Refining a minibinder against a DNA starvation/stationary phase protection protein

A lysine stands on a loop of the target, the DNA starvation/stationary phase protection protein from Erysipelotrichales. Its long stem offers a surface for packing, and its charged tip attracts acidic side chains. The starting design, a 92-residue helical minibinder, uses both.

Target sequence: MNPYQDLTSYLKIVYQNLGTLHHNLVGKSFFVIHPLLGEWYNEIGEMTDDLIERGIPLGFAEPSIKDAVLAYTNDLLGVENRECEDTIILAKDNFINIIEKMTTAKDGLPVDVQNKIDEYIYYLRKEADYKMGQYLGGMKNTATVDIDDD

Starting binder sequence: GPEEREAAIEASMERQDAEFREVMEGKPPEAQEAYEQVEALTDKLKNGEEPDEADRRAAQEALKVLQGMPKEERKKLKDSLLVVHFLIAEPN

Modelled complex:
Amino acid sequence: MNPYQDLTSYLKIVYQNLGTLHHNLVGKSFFVIHPLLGEWYNEIGEMTDDLIERGIPLGFAEPSIKDAVLAYTNDLLGVENRECEDTIILAKDNFINIIEKMTTAKDGLPVDVQNKIDEYIYYLRKEADYKMGQYLGGMKNTATVDIDDD
Amino acid sequence: GPEEREAAIEASMERQDAEFREVMEGKPPEAQEAYEQVEALTDKLKNGEEPDEADRRAAQEALKVLQGMPKEERKKLKDSLLVVHFLIAEPN
Repeated sequence: MNPYQDLTSYLKIVYQNLGTLHHNLVGKSFFVIHPLLGEWYNEIGEMTDDLIERGIPLGFAEPSIKDAVLAYTNDLLGVENRECEDTIILAKDNFINIIEKMTTAKDGLPVDVQNKIDEYIYYLRKEADYKMGQYLGGMKNTATVDIDDD
Repeated sequence: GPEEREAAIEASMERQDAEFREVMEGKPPEAQEAYEQVEALTDKLKNGEEPDEADRRAAQEALKVLQGMPKEERKKLKDSLLVVHFLIAEPN
């Protein structure tokens, strides 16, 4: 799978993972994080559609959901109730992985596609590094950003 | 199903609230005020109300108290800490 199709395959996986996180969230933070997961879910869906559509004239066929799942079986989240910390850690990890794949995929693309990918990277970094990082730091009272130490 | 999902959310919230009340038992009045502020803010968000400047100030006051608590007690309050941090976060 080339880097462009690898990216769009992974975006399909993250789209499913955000849906899983959105549907499995429990706890007092539900009323804060549940709508935010909905926003993230919608943004990832829009990026996926946009990049698939831009890729077709470039010769990058849309990857099937079957091929995406086969490539990323171990990245799909299981169904289980999760409180806010585990939810945000998983969402952040997914966004960081997208940024890495976008960085790899943008090389050699037309300048208009590269610019769009840079817009998406900016959004994802702002949500993952600043917003989610701030929430994780606040929950631990600056103790750690890792899940196994407090 | 949908009924099991709603019950799981409510059970988790009840457990967290019971832990919050247990942590606050016997604490000075400022800790009781922080608990009440967090509960009021949570209820406002549950009702779909937009936070205002007074809500952000209340969250900041509650945060000062909650951050001063022992580490083991703060572990029991992670969702409540997130609620207050969300309310004081500024968009960029």

That lysine is target Lys28, which forms salt bridges with binder Asp17 and Glu39. Binder helix 1 runs along its loop, while helix 4 lies against a largely nonpolar patch around target Val32, Ile33 and Tyr135.

All structures here are computed, and the effect of each change is inferred from a model's assessment of the interface, without measurement. Each round alters the template, meaning the best design so far. Changes always refer to binder residues.

Round 1. Leu82→Trp enlarges a helix 4 side chain that rests against target Val32, Ile33, Cys84 and Met139. The variant ranks far lower, and the template stays. No reliable binding arrangement emerges, perhaps because the rigid indole ring is too large for this space.

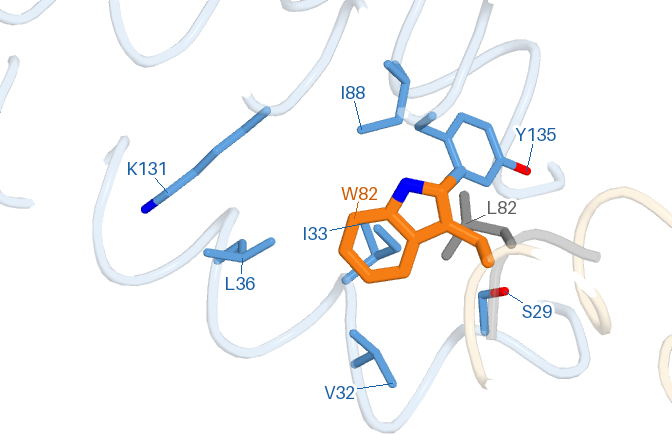
Leu82→Trp near target Val32, Ile33 and Tyr135, with the old side chain in gray, the new one in orange and target residues in blue. Each close-up shows one of several predicted models, with close polar atoms joined by dashes; the description keeps to bonds found in a majority of the models.

Round 2. Leu82→Ala shrinks the same side chain, while Leu45→Phe enlarges a helix 2 residue that only grazes target Phe31 and Val32. The pair ranks higher and becomes the template. Phe45 now packs against Val32, and Ala82 against target Cys84 and Tyr135. Binder Lys78 gains hydrogen bonds to target Tyr135 and Leu136, though binder Arg5 loses some of its contacts. A smaller residue at 82 may let helix 4 settle closer while the new ring covers Val32, but neither change is tested alone.

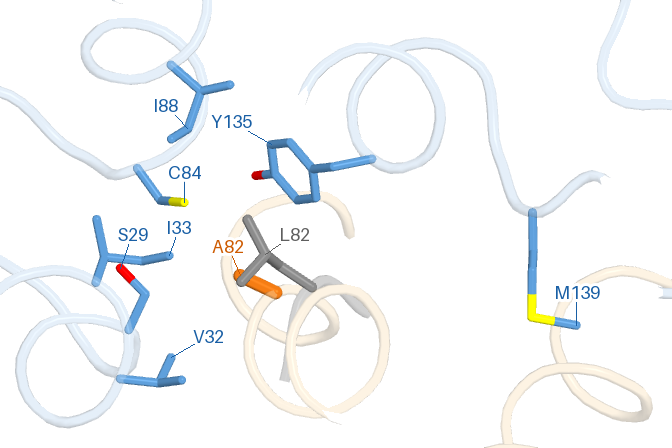
Leu82→Ala among target Val32, Ile33, Cys84, Tyr135 and Met139.

Round 3. Ser12→Ala accompanies the reversion Phe45→Leu. Ser12, on helix 1, touches target Val26 and hydrogen bonds to Glu83 and the Gly27 backbone; Phe45 leans on Val32. Together the changes are expected to hurt badly and are dropped. The model cannot place the binder with confidence. Alanine has no hydroxyl for those bonds and leucine offers less surface, so either loss could be responsible.

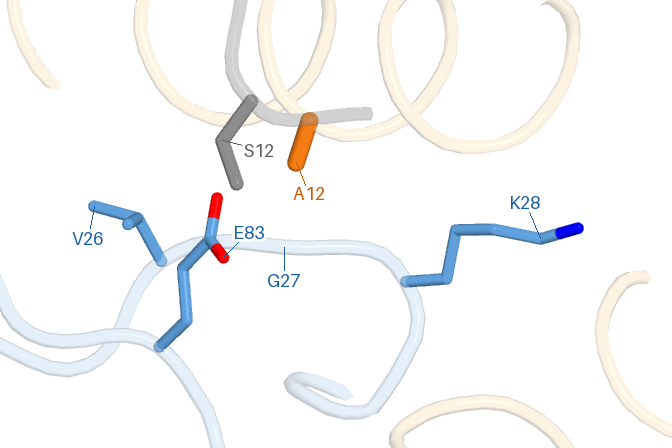
Ser12→Ala beside target Val26, Gly27 and Glu83.

Round 4. Phe86→Asn replaces a helix 4 ring nestled among target Ile33, Leu36, Ile88, Lys131 and Tyr135. This is predicted to be very harmful, so phenylalanine remains. The binder's position becomes uncertain. A short polar amide probably cannot fill this hydrophobic pocket, and burying it would cost its hydrogen bonds to water.

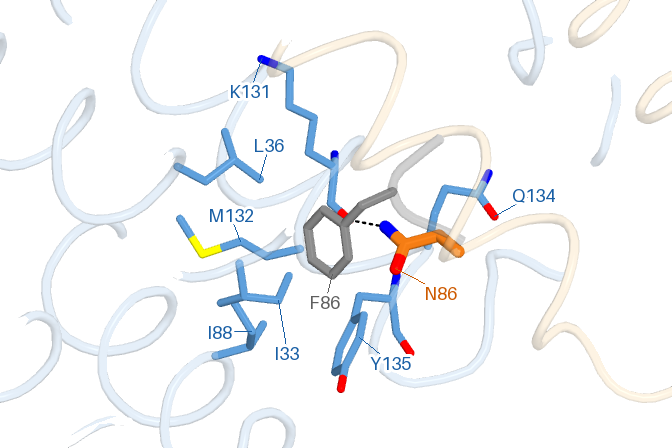
Phe86→Asn among target Ile33, Leu36, Ile88, Lys131 and Tyr135.

Round 5. Arg5→Leu and Ser12→His both alter helix 1. Arg5 rests on target Asn24 and hydrogen bonds to the backbone of His23 and Leu25, while Ser12 bonds to Gly27 and Glu83. The design ranks much lower and is set aside, with no dependable model of the complex. Leucine's side chain cannot donate hydrogen bonds, and histidine may be too bulky to reproduce serine's close approach.

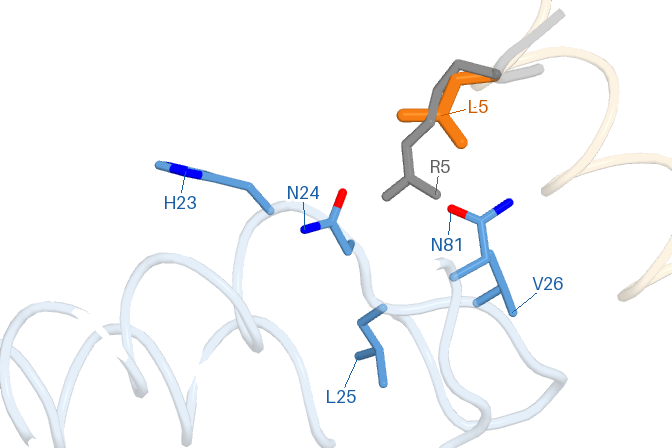
Arg5→Leu next to target His23, Asn24 and Leu25.

Round 6. Ala89→Thr adds a branched, hydroxyl-bearing side chain at the end of helix 4, where alanine touches target Lys131. The change is expected to help and enters the template. Thr89 itself makes no consistent contact with the target here. Elsewhere, binder Asp79 and Val83 pick up target Ser29, and binder Phe20 meets Lys28 as Met13 leaves it. These exchanges do not clearly explain the gain.

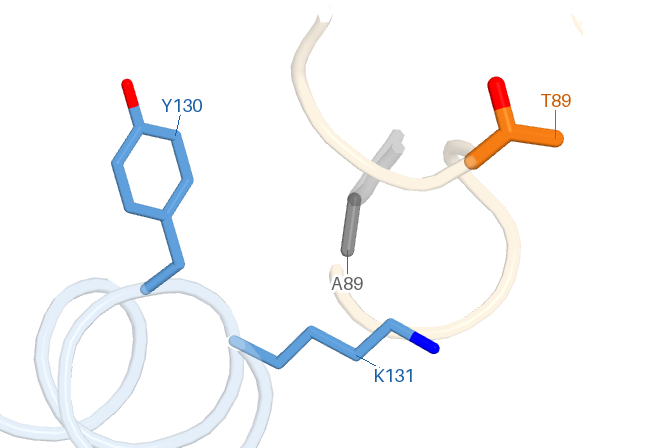
Ala89→Thr near target Tyr130 and Lys131.

Round 7. Glu22→Ala alters a helix 1 residue with no lasting target contact. Alongside it, Arg74→Ile replaces a helix 4 residue that touches target Thr142 and hydrogen bonds to the backbone of Gly138 and Met139. The result ranks higher, and both changes carry forward. Ala22 stays clear of the target, and Ile74 merely brushes Gly138 and Met139. Binder Met13 and Asp17 gain packing against Lys28, while Phe20 loses it. Arginine's hydrogen bonds appear dispensable, but the contacts offer no clear cause for the improvement.

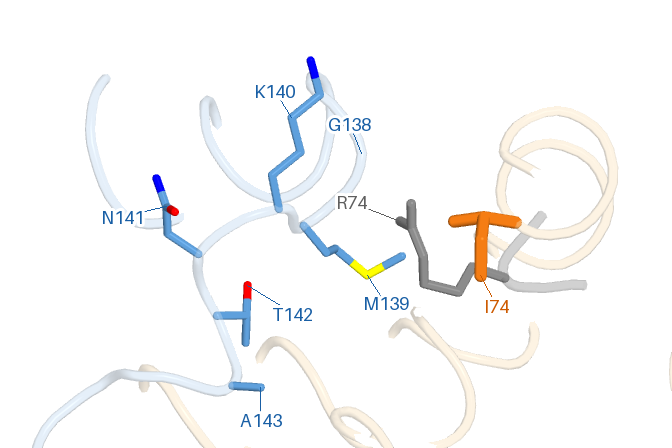
Arg74→Ile beside target Gly138, Met139 and Thr142.

Round 8. Asp17→Val is paired with Arg57→Lys. Asp17 packs and forms a salt bridge with target Lys28; Arg57, on helix 3, lies against target Ile147 and pairs with Asp148. The combination is predicted to be strongly harmful and is discarded. No convincing complex forms in the model. Valine removes a charge partner for Lys28, a plausible cause, although lysine may also be a poor substitute for arginine's broad, flat tip.

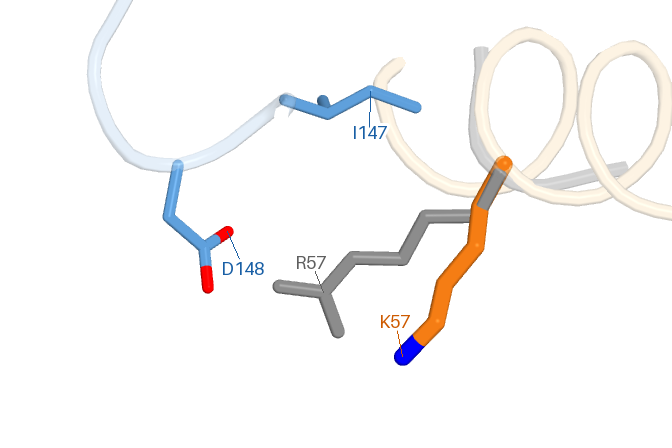
Arg57→Lys next to target Ile147 and Asp148.

Round 9. Lys64→Ile and Val83→Ile alter a helix 3 contact with target Ala143 and a helix 4 contact with target Val32, respectively. The template ranks far above this variant and is kept. The predicted docking is unreliable. An extra carbon at 83 might crowd Val32, or the branched isoleucine at 64 might fit less well than a flexible lysine.

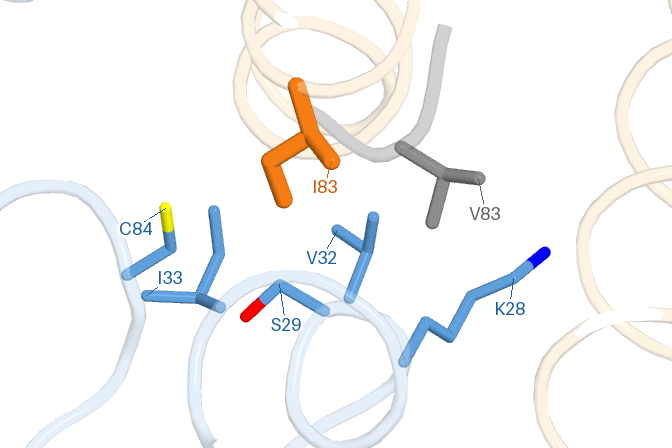
Val83→Ile near target Ser29, Val32 and Ile33.

Round 10. Glu90→Gln neutralizes a residue in the loop after helix 4, close to the like charge of target Glu39. The change is expected to hurt severely, and glutamate stays. The model finds no trustworthy placement for the binder. Removing a repulsion would normally seem favorable, so the contacts leave this result unexplained.

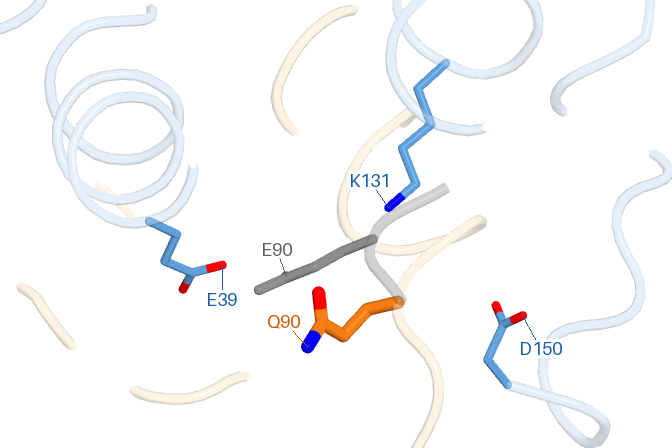
Glu90→Gln with target Glu39, Lys131 and Asp150.

Round 11. Ile9→Leu reshapes a helix 1 side chain lying on target Val26 and Phe30, and Lys46→Leu replaces a helix 2 residue lying on target Phe31. This design ranks far lower and is not kept. Its binding mode is unresolved. Leucine branches farther from the backbone than isoleucine and is shorter than lysine, so either contact could suffer despite the nonpolar replacements.

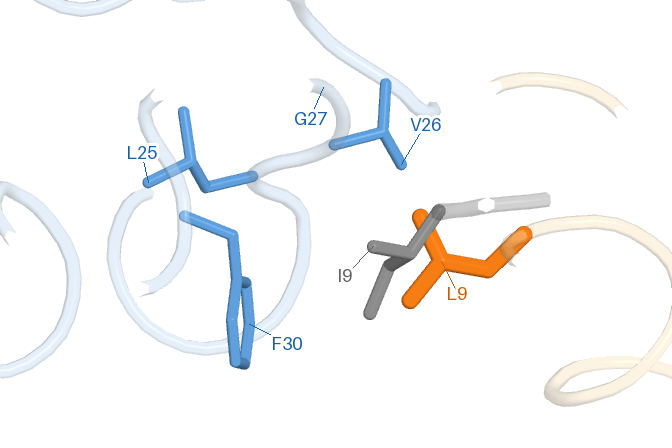
Ile9→Leu beside target Val26 and Phe30.

Round 12. Arg15→Tyr and Asp17→Met exchange two charged helix 1 residues, which form salt bridges with target Glu83 and Lys28, respectively. The prediction is that they do great harm, leaving the template in place. The binder has no well-defined position. Neither replacement can form a salt bridge, and extra nonpolar surface probably compensates poorly beside these charged partners.

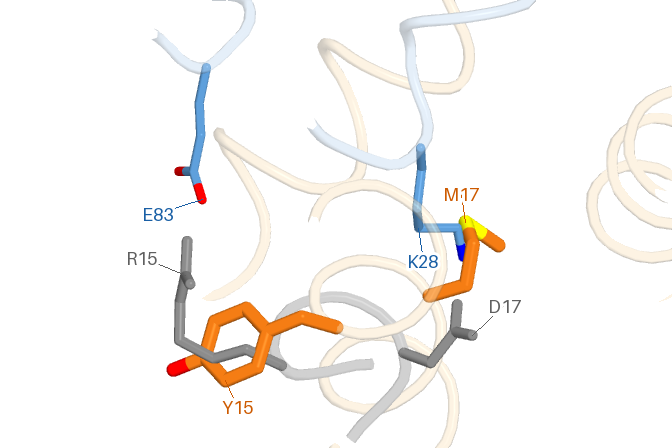
Arg15→Tyr and Asp17→Met with target Glu83 and Lys28.

Round 13. Ile9→Leu, at the contact with target Val26 and Phe30, now comes with Arg56→Met. Arg56, on helix 3, packs against target Ile147 and forms a salt bridge with Asp150. The pair is expected to hurt greatly and is dropped. Again the complex is modelled with little confidence. The leucine shared with round 11 is a suspect, but methionine's lack of charge could also account for the result.

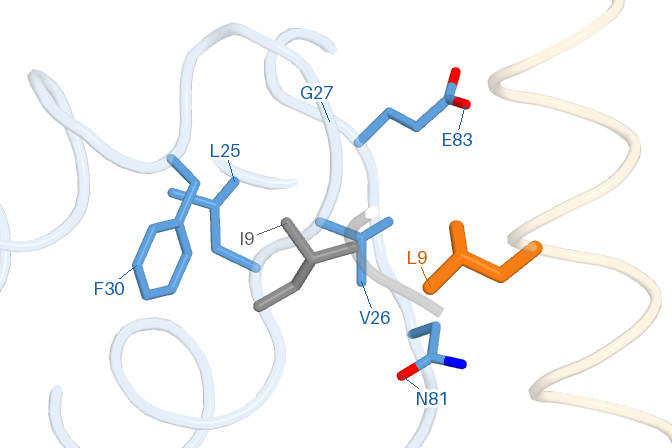
Ile9→Leu near target Leu25, Val26 and Phe30.

Round 14. Ile9→Met and Arg56→Ser revisit those contacts, with Val26 and Phe30 in one case and Ile147 and Asp150 in the other. The variant ranks much lower, so the template holds. No credible docking is found. Methionine lacks isoleucine's compact branching, and serine has neither arginine's reach nor its charge; their separate effects remain unknown.

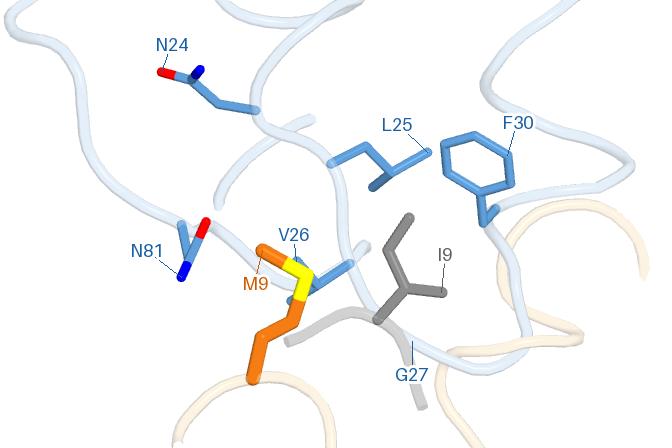
Ile9→Met beside target Val26, Gly27 and Phe30.

Round 15. Ala82→Met and Val83→Met lengthen neighbors on helix 4, the first touching target Cys84 and Tyr135, the second Val32. They are predicted to be highly harmful and are not retained. Met82 reaches farther, adding target Glu85, Ile88 and Leu136, and Met83 still meets Val32. However, the binder shifts: Arg56 loses its packing on Ile147, and Arg57 its salt bridge to Asp148. The added bulk may push it out of position, so richer local packing need not improve the whole interface.

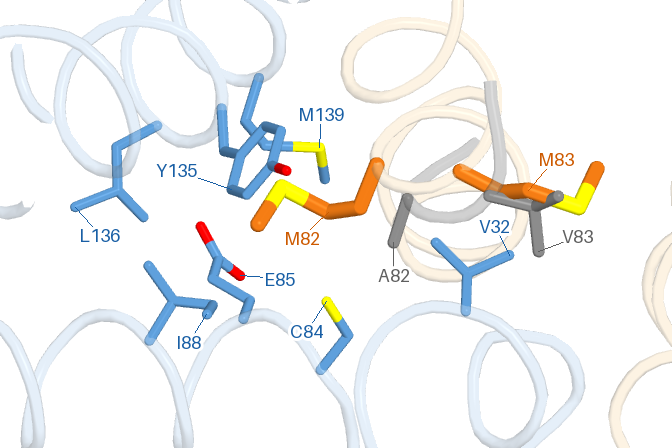
Ala82→Met and Val83→Met among target Val32, Cys84, Ile88, Tyr135 and Leu136.

Round 16. Arg5→Gln shortens the residue bonded to the target backbone at His23 and Leu25. Asp79→Gly removes a helix 4 side chain that hydrogen bonds to the backbone of target Cys84 and Glu85, near the like charge of Glu83. The design ranks far lower and is discarded, its placement on the target uncertain. Glutamine may not reach arginine's partners, while glycine gives up the side-chain bonds and may loosen the helix.

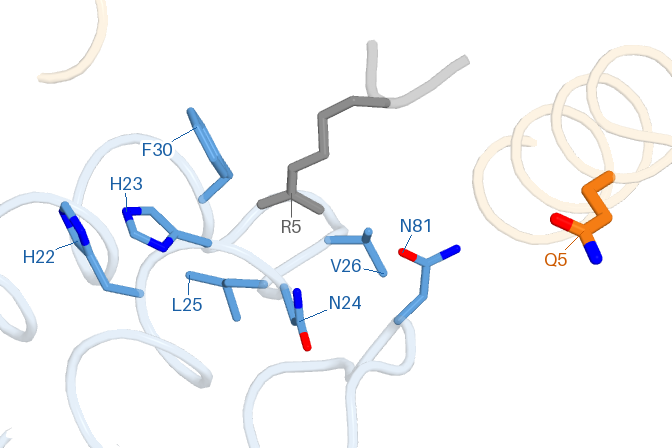
Arg5→Gln next to target His23, Asn24 and Leu25.

The best design overall is the template from round 7, carrying Glu22→Ala, Leu45→Phe, Arg74→Ile, Leu82→Ala and Ala89→Thr. It ranks far higher than the start, and its interface is predicted with confidence.

Final binder sequence: GPEEREAAIEASMERQDAEFRAVMEGKPPEAQEAYEQVEALTDKFKNGEEPDEADRRAAQEALKVLQGMPKEEIKKLKDSLAVVHFLITEPN

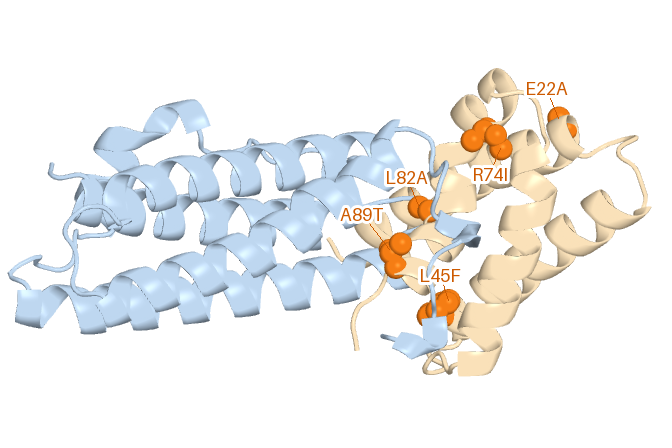
The final complex, with the target in pale blue, the binder in pale orange and side chains that differ from the start as orange spheres.

The predictions favor a binder that meets the target's Lys28 loop with well-matched polar groups: arginine at binder position 5 and serine at 12 for the backbone, arginine at 15 for target Glu83, and acidic residues at 17 and 39 for Lys28. Binder Ile9 covers target Val26 and Phe30, while binder Arg56 and Arg57 pair with target Asp150 and Asp148. Most of these preferences are tentative, because they rest on paired changes or on contacts alone.

At the nonpolar patch, the predictions favor phenylalanine at binder position 86, compact alanine and valine at 82 and 83, and phenylalanine at 45 over target Phe31 and Val32. Threonine at 89 and glutamate at 90 are also preferred, for unclear reasons. They argue against bulk at 82 and 83, a small polar residue at 86, and trading salt bridges or hydrogen bonds along the Lys28 loop for nonpolar surface.